# A nanobody against a Flavobacterium RelE/ParE family toxin

The target, a type II toxin-antitoxin system toxin: MRKVIISNRAKSNATRIFEYLEAKWSVRIKEEFADKLAKTIDTIRDNPESFPKSGINKNQYRCVVSKQTTLYYRFNSKEIRVLALFDTRMNPEKIKKIK

The starting nanobody: QVQLQESGGGLVQAGGSLRLSCAASGSSGPLSRMGWYRQAPGKQREFVAISREESIDYAGSVKGRFTISRDNAKNTVYLQMNSLEPEDTAVYYCNVREFILGYWGQGTQVTVSA

Here is the predicted structure of the unmutated complex.
Amino acid sequence: MRKVIISNRAKSNATRIFEYLEAKWSVRIKEEFADKLAKTIDTIRDNPESFPKSGINKNQYRCVVSKQTTLYYRFNSKEIRVLALFDTRMNPEKIKKIK
Amino acid sequence: QVQLQESGGGLVQAGGSLRLSCAASGSSGPLSRMGWYRQAPGKQREFVAISREESIDYAGSVKGRFTISRDNAKNTVYLQMNSLEPEDTAVYYCNVREFILGYWGQGTQVTVSA
Repeated sequence: MRKVIISNRAKSNATRIFEYLEAKWSVRIKEEFADKLAKTIDTIRDNPESFPKSGINKNQYRCVVSKQTTLYYRFNSKEIRVLALFDTRMNPEKIKKIK
Repeated sequence: QVQLQESGGGLVQAGGSLRLSCAASGSSGPLSRMGWYRQAPGKQREFVAISREESIDYAGSVKGRFTISRDNAKNTVYLQMNSLEPEDTAVYYCNVREFILGYWGQGTQVTVSA
């Protein structure tokens, strides 16, 4: 079973989305989104090859979480690394150079 | 890594009660959500109950019969199941979330005989 590593960029992205949702809507909406994100990561863990490749790097993949949010990751035989979250309500230009 | 230990499953007659427990260990931060799902043979896993910081939710089929509670000091979630029906027969899974990572227990069998 592959372990999941959340990059510092992805942690920051998620925290900003959570702050937006909690402030604009509610704690409940933020928690529901956090649950959806966790479910998405579980789906990736089960079948990491099944989602579209992203960008020029052959090792990068993307998974749509919601209408507004896409998760970017890479994986090998031992781990899945969540690289970034892109959310259309946040500044999208920070996504381009994902390690 | 969060590890989950479930207990309390078993065989019970219709109308009876069971109390499930799930203890979480190894978290590096607070567990923001703890809950229960179940899966009957040949069916998809389905939601049963969730305890969040500010809310509790139940599936319609168990509302009024099941009660979720948690002990944050022990990182333990409970499911009190009353008025059990044969349709409640399933493997019951504990699920918790730490930040954006979910963890699943191994499951505990609940069997309700007519």

The site combines a strand bearing target Val4 and Ile6 with helices running from about Lys11 to Arg45. The nanobody's CDR3 sets Phe99, Ile100 and Leu101 against a largely nonpolar groove. Beside it, binder Arg33, Arg52 and Arg97 pair with target Asp35, while CDR2 faces target Val27, Arg28 and Glu31.

All structures and binding effects here are predictions from modelled interfaces, not measurements. Residues are numbered sequentially along each chain, without an antibody numbering scheme. Each variant is built on the parent, the best design so far.

## The two ends of the site and the area around Asp35

Glu54Met+Leu101Phe is predicted to be a large regression from the parent. In the starting design, binder Glu54 rests on target Val27, and Leu101 lies against target Val4, Ile6 and Ile41. The variant cannot be placed reliably, so its contacts are unknown. An aromatic ring may be too bulky at 101, but the loss of charge at 54 could also matter.

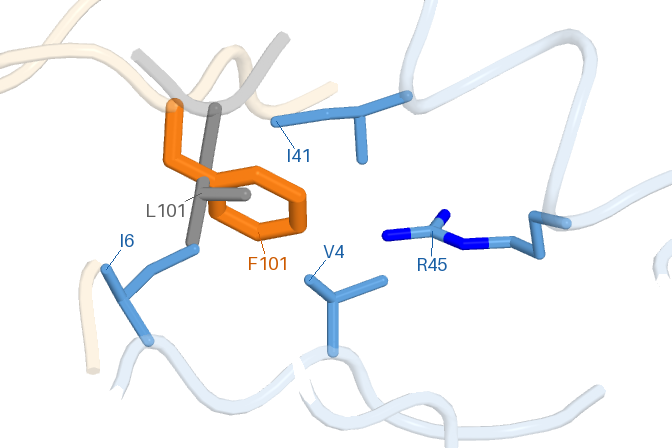
Leu101Phe beside target Val4, Ile6, Ile41 and Arg45, with the old side chain gray, the new one orange and target residues blue. Here and below, any dashes link polar atoms that lie close in one sampled model; the text goes by what most predictions agree on, which may be fewer bonds.

Pro30Ile+Arg33Val+Gly102Ser is classed as affinity-enhancing in the prediction and becomes the parent. Binder position 30 makes no lasting contact in either form. Val33 gives up the salt bridge to target Asp35, and Ser102 grazes Arg45 as well as Ala38 and Asp42. In CDR2, Ser55 gains a hydrogen bond to target Glu31, and Glu53 no longer sits near that like charge. With other arginines serving Asp35, Arg33 appears dispensable, although no single change can be credited.

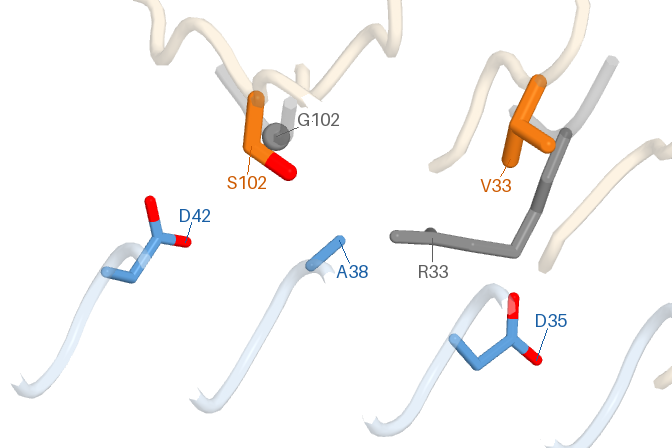
Gly102Ser and Arg33Val with target Asp35, Ala38 and Asp42.

## CDR1 and the CDR2 edge

Versus the parent, Ser28Ile is predicted to bind worse. Neither side chain holds a contact with the target, so the effect is presumably indirect. Binder Arg52 and Arg97 gain salt bridges to target Glu31, while Glu54 leaves Val27 and Ser55 loses its hydrogen bond.

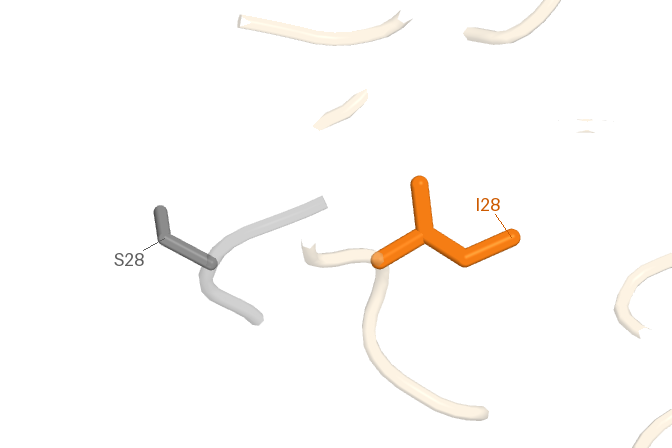
Ser28Ile, with the old binder laid onto the new pose and no target residue close enough to draw.

Glu54Leu+Ser55Asp comes out as a modelled regression. The parent's Glu54 touches target Val27 and bonds through its backbone to Glu31, which also accepts a hydrogen bond from Ser55. Neither replacement keeps these contacts. Asp55 puts a carboxylate where a hydroxyl met an acid, and the repulsion may push the loop away.

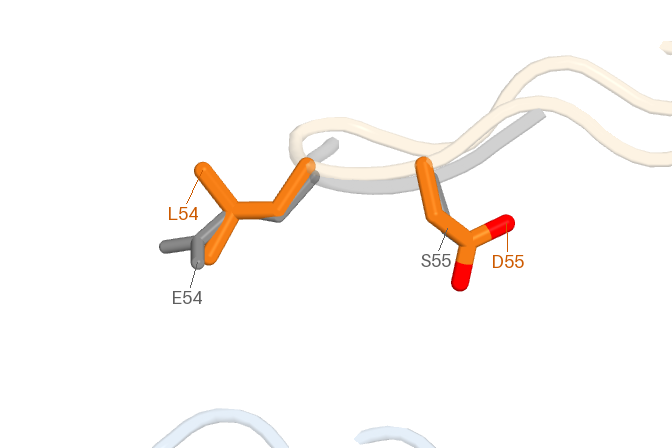
Glu54Leu+Ser55Asp, with the old binder laid onto the new pose and no target residue near enough to show.

Glu54Arg has a computed classification of affinity-enhancing and is carried forward. The arginine keeps the contact with target Val27 and adds a salt bridge to Glu22. Its shape suits this spot, since the aliphatic stem can lie on the valine while the charged tip reaches the acid. Made alone, this change can take the credit.

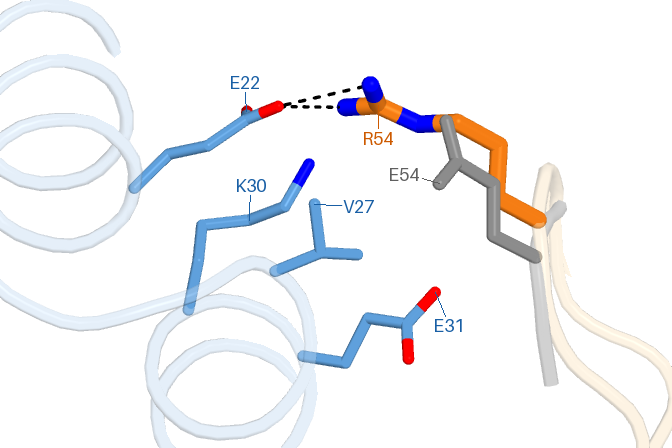
Glu54Arg among target Glu22, Val27, Lys30 and Glu31.

Compared with this new parent, Ser28Glu+Ile30Glu+Arg54Gly is expected to bind worse. Binder positions 28 and 30 remain out of contact. Glycine has no side chain to reach target Glu22 or Val27, and Ser55 also releases Glu31. Losing Arg54 is the likeliest cause, though the added acids may contribute.

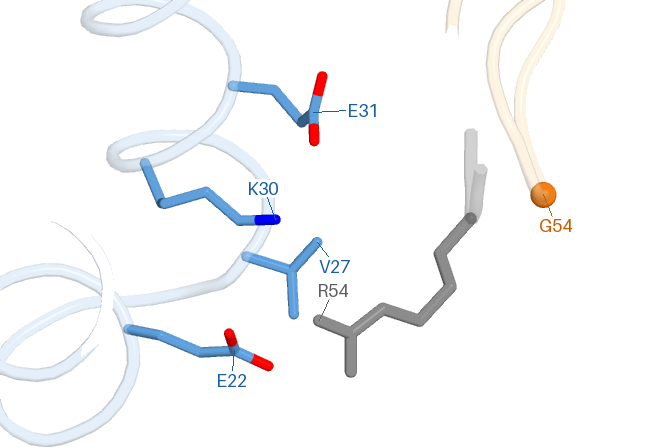
Arg54Gly with target Glu22, Val27, Lys30 and Glu31.

## The strand and the charged helical face

Ser32Asn+Leu101Val is a predicted improvement and becomes the parent. Binder position 32 has no persistent contact before or after, and Val101 meets target Val4 and Ile6 just as leucine does. The contacts do not explain the gain, but they show that a smaller aliphatic residue still reaches the strand.

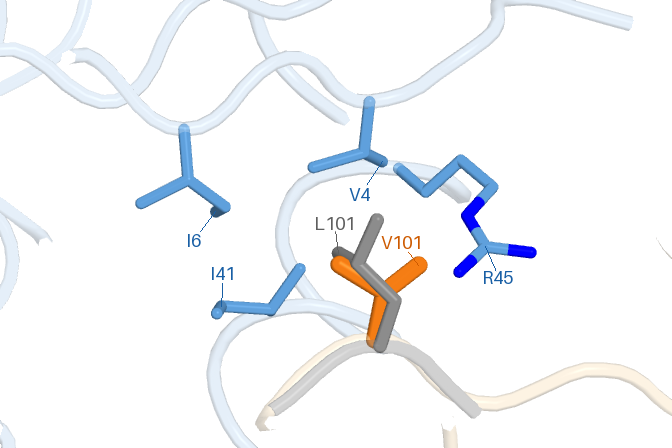
Leu101Val next to target Val4, Ile6, Ile41 and Arg45.

Arg52Asn+Arg54Lys+Arg97Lys is predicted to be strongly affinity-reducing. In the parent, binder Arg52 and Arg97 pair with target Asp35, and Arg54 with Glu22. The variant has no dependable modelled position. Asparagine removes a charge, and lysine, though still positive, is shorter than arginine and lacks its flat, multiply hydrogen-bonding head. The separate costs are unknown.

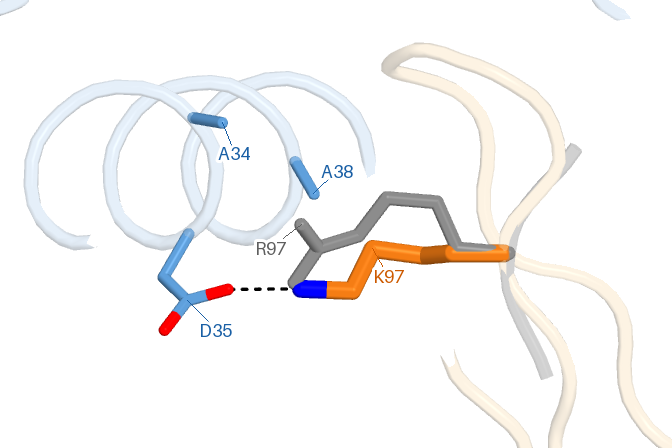
Arg97Lys beside target Ala34, Asp35 and Ala38.

Versus the parent, Val101Trp+Ser102Trp binds far worse in the prediction. Trp101 still touches target Val4 and Ile6, but position 102 trades a backbone hydrogen bond to Arg45 for a hydrogen bond to Asp35. The whole binder shifts, breaking its Arg52 from Asp35, Arg54 from Val27 and Ser55 from Glu31. The indole rings probably need more room than the original pose allows.

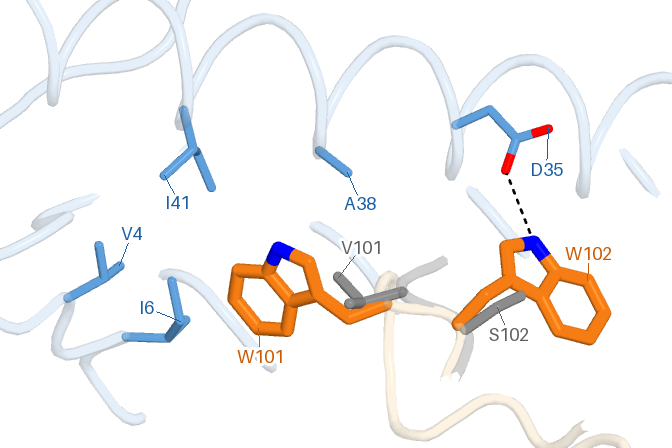
Val101Trp+Ser102Trp with target Val4, Ile6, Asp35, Ala38 and Ile41, the old binder laid onto the new pose.

Arg54Glu+Val101Leu+Ser102Gly, which restores the starting residues at these positions, is a computed regression. Leu101 keeps the strand contacts, and Gly102 keeps the backbone bond to target Arg45. The clear difference is at 54, where attraction to target Glu22 turns into a meeting of like charges. This agrees with the predicted benefit of Glu54Arg alone.

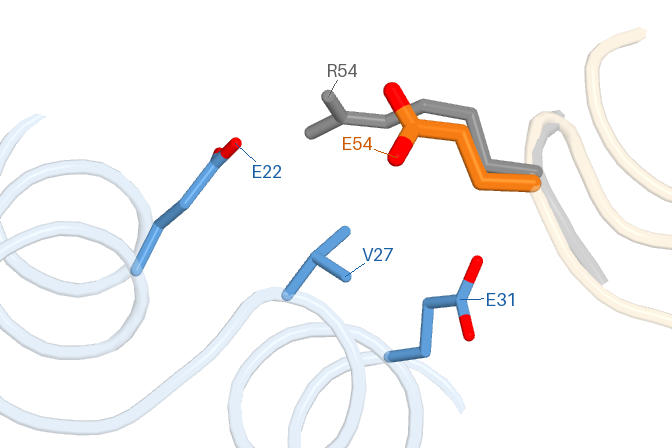
Arg54Glu facing target Glu22, Val27 and Glu31.

## The groove and its polar borders

Ile100Gly is classed as sharply affinity-reducing in the model. Binder Ile100 nestles among target Ile6, Phe18, Leu37 and Ile41, whereas glycine only brushes Leu37, Ala38 and Ile41. Ser102 also loses its bond to Arg45. This isolated change marks Ile100 as an anchor, probably because it fills a hydrophobic hollow and steadies the loop.

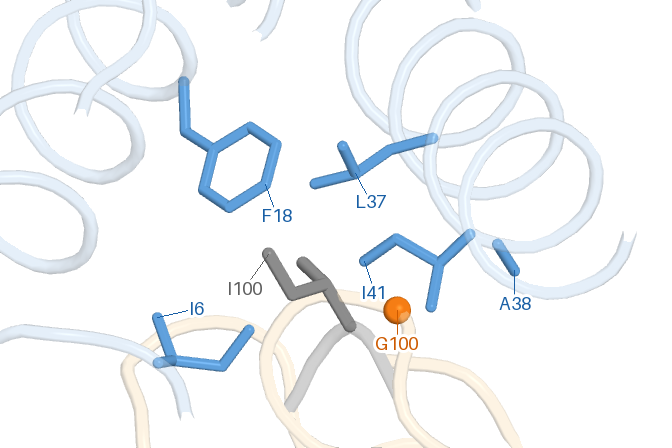
Ile100Gly within target Ile6, Phe18, Leu37, Ala38 and Ile41.

Against the parent, Ser55Arg+Asp57Trp is predicted to bind worse. The hydrogen bond from binder Ser55 to target Glu31 disappears, as does the salt bridge from Asp57 to Arg28. Neither larger residue finds a stable partner. Arginine might seem a match for Glu31, but opposite charges can pair only where the geometry allows.

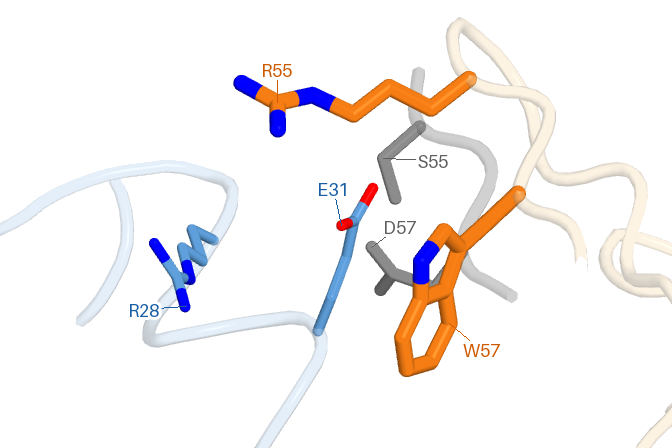
Ser55Arg+Asp57Trp near target Arg28 and Glu31.

Asp57Leu+Ile100Asn is a large predicted regression. Leu57 cannot form the salt bridge to target Arg28. Asn100 touches Leu37 and Ala38 but no longer Ile6, Phe18 or Ile41, and the neighbouring binder Phe99 withdraws from Ala14 and Phe18. A polar amide is costly to bury in a nonpolar groove, which probably outweighs a new hydrogen bond from Ser102 to target Asp42.

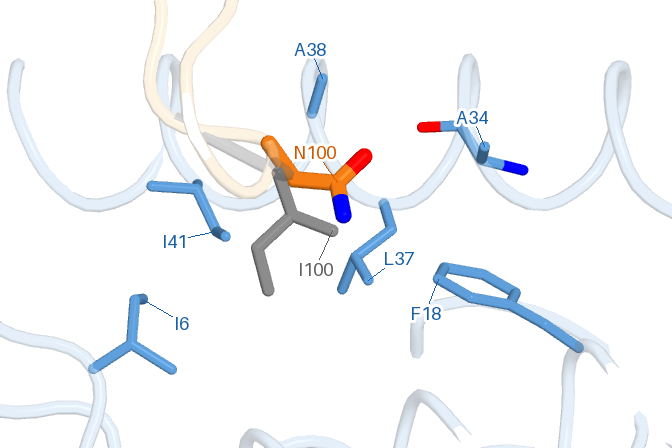
Ile100Asn among target Ile6, Phe18, Leu37, Ala38 and Ile41.

Arg97Asn+Ile100Glu is computed to be strongly affinity-reducing. It yields no trustworthy arrangement, so only the parent's contacts can guide the explanation. Asn97 lacks the charge that pairs with target Asp35, and Glu100 would have to bury a carboxylate among hydrophobic side chains. Either could account for the result.

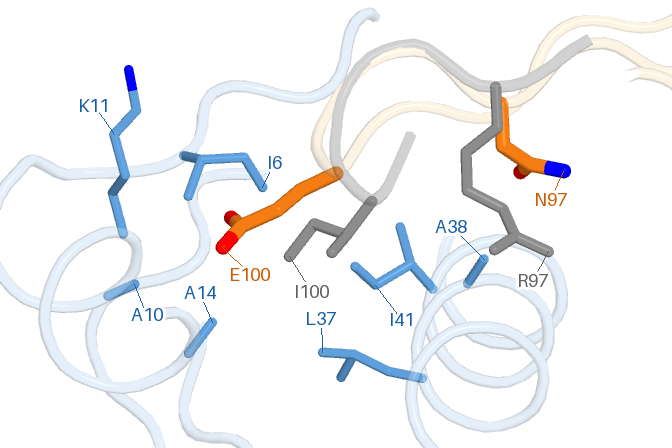
Arg97Asn+Ile100Glu laid onto the earlier design's pose, with target residues including Ile6, Lys11, Leu37, Ala38 and Ile41.

Versus the parent, Arg97Lys+Phe99Ala+Ile100Leu is expected to bind far worse. Again the placement is too uncertain to read new contacts. Alanine removes the ring that covers target Lys11, Ala14 and Phe18, while the milder changes alter the reach toward Asp35 and the branching in the groove. Whether leucine alone could serve at 100 remains open.

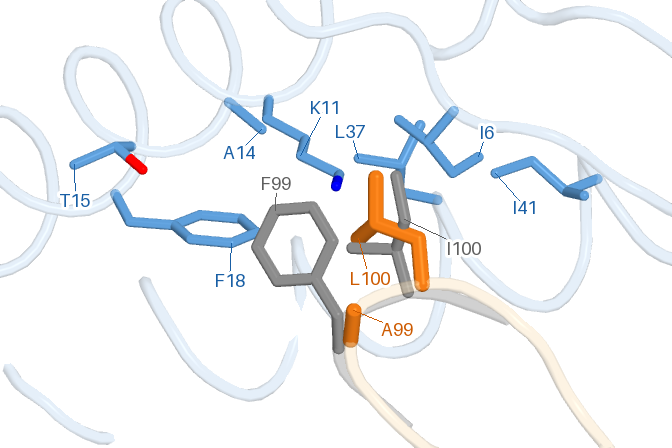
Phe99Ala and Ile100Leu against target Ile6, Lys11, Ala14, Phe18, Leu37 and Ile41.

Glu53Asp+Arg97Val+Phe99Glu marks a steep modelled regression. The shorter Asp53 loses the parent's salt bridge to target Lys30, and Val97 keeps Ala38 but loses Asp35. Glu99 forms a salt bridge with Lys11 while abandoning Ala14 and Phe18. That ion pair evidently cannot make up for the combined losses.

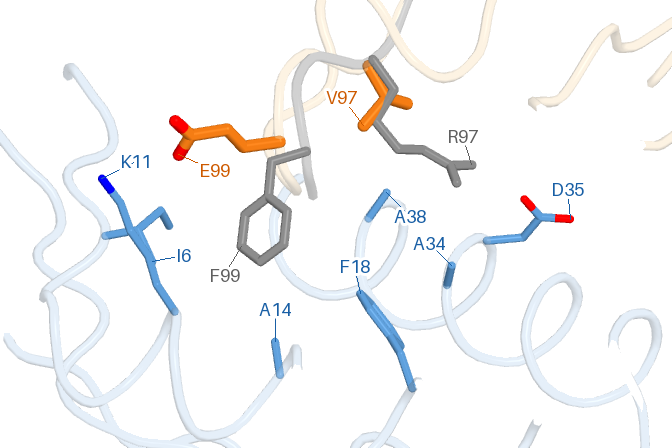
Phe99Glu and Arg97Val with target Lys11, Ala14, Phe18, Asp35 and Ala38.

Ser102Arg is predicted to be affinity-reducing. The arginine retains the backbone bond to target Arg45, lies against Ala38 and gains a salt bridge to Asp42. Elsewhere, however, binder Ser55 loses Glu31, and Arg97 leans toward Glu31 and Ala34, loosening its packing against Asp35. The local gain seems to come at the expense of the wider fit.

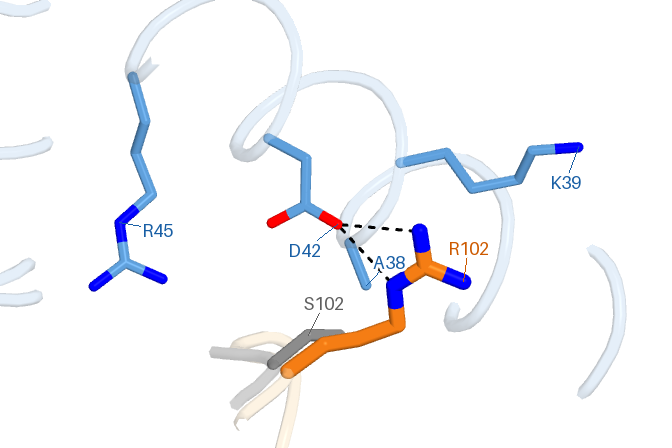
Ser102Arg beside target Ala38, Lys39, Asp42 and Arg45.

## The interface as a whole

The best design carries Pro30Ile+Ser32Asn+Arg33Val+Glu54Arg+Leu101Val+Gly102Ser. It is predicted to bind far better than the starting nanobody, and its interface is modelled with confidence.

Its sequence: QVQLQESGGGLVQAGGSLRLSCAASGSSGILNVMGWYRQAPGKQREFVAISRERSIDYAGSVKGRFTISRDNAKNTVYLQMNSLEPEDTAVYYCNVREFIVSYWGQGTQVTVSA

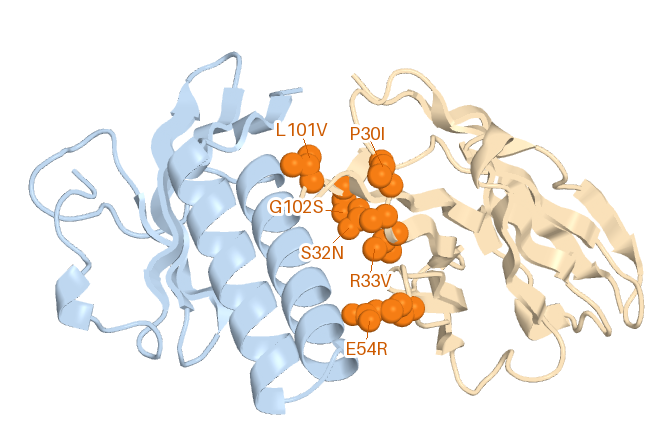
The whole final complex, with the target pale blue, the binder pale orange and side chains that differ from the start as orange spheres.

The predictions favor a hydrophobic CDR3 tip in the target's groove. Binder Ile100 is the best-supported anchor, meeting Ile6, Phe18, Leu37 and Ile41. It is flanked by an aromatic residue at 99, over Ala14 and Phe18, and a compact aliphatic one at 101, against Val4 and Ile6. A small residue at 102 is preferred, with its backbone bonding to Arg45.

Along the charged face, the predictions favor binder arginines at 52 and 97 for target Asp35, and at 54 for Glu22 and Val27. They also favor keeping the Ser55 hydroxyl for Glu31 and the acids at 53 and 57 for Lys30 and Arg28. Of these, only position 54 is tested alone.

The modelled results argue against emptying the groove or putting polar groups into it, against bulky residues at 101 and 102, and against an acid at 54 or 55. They also give no reason to add a salt bridge when it unsettles the rest of the interface.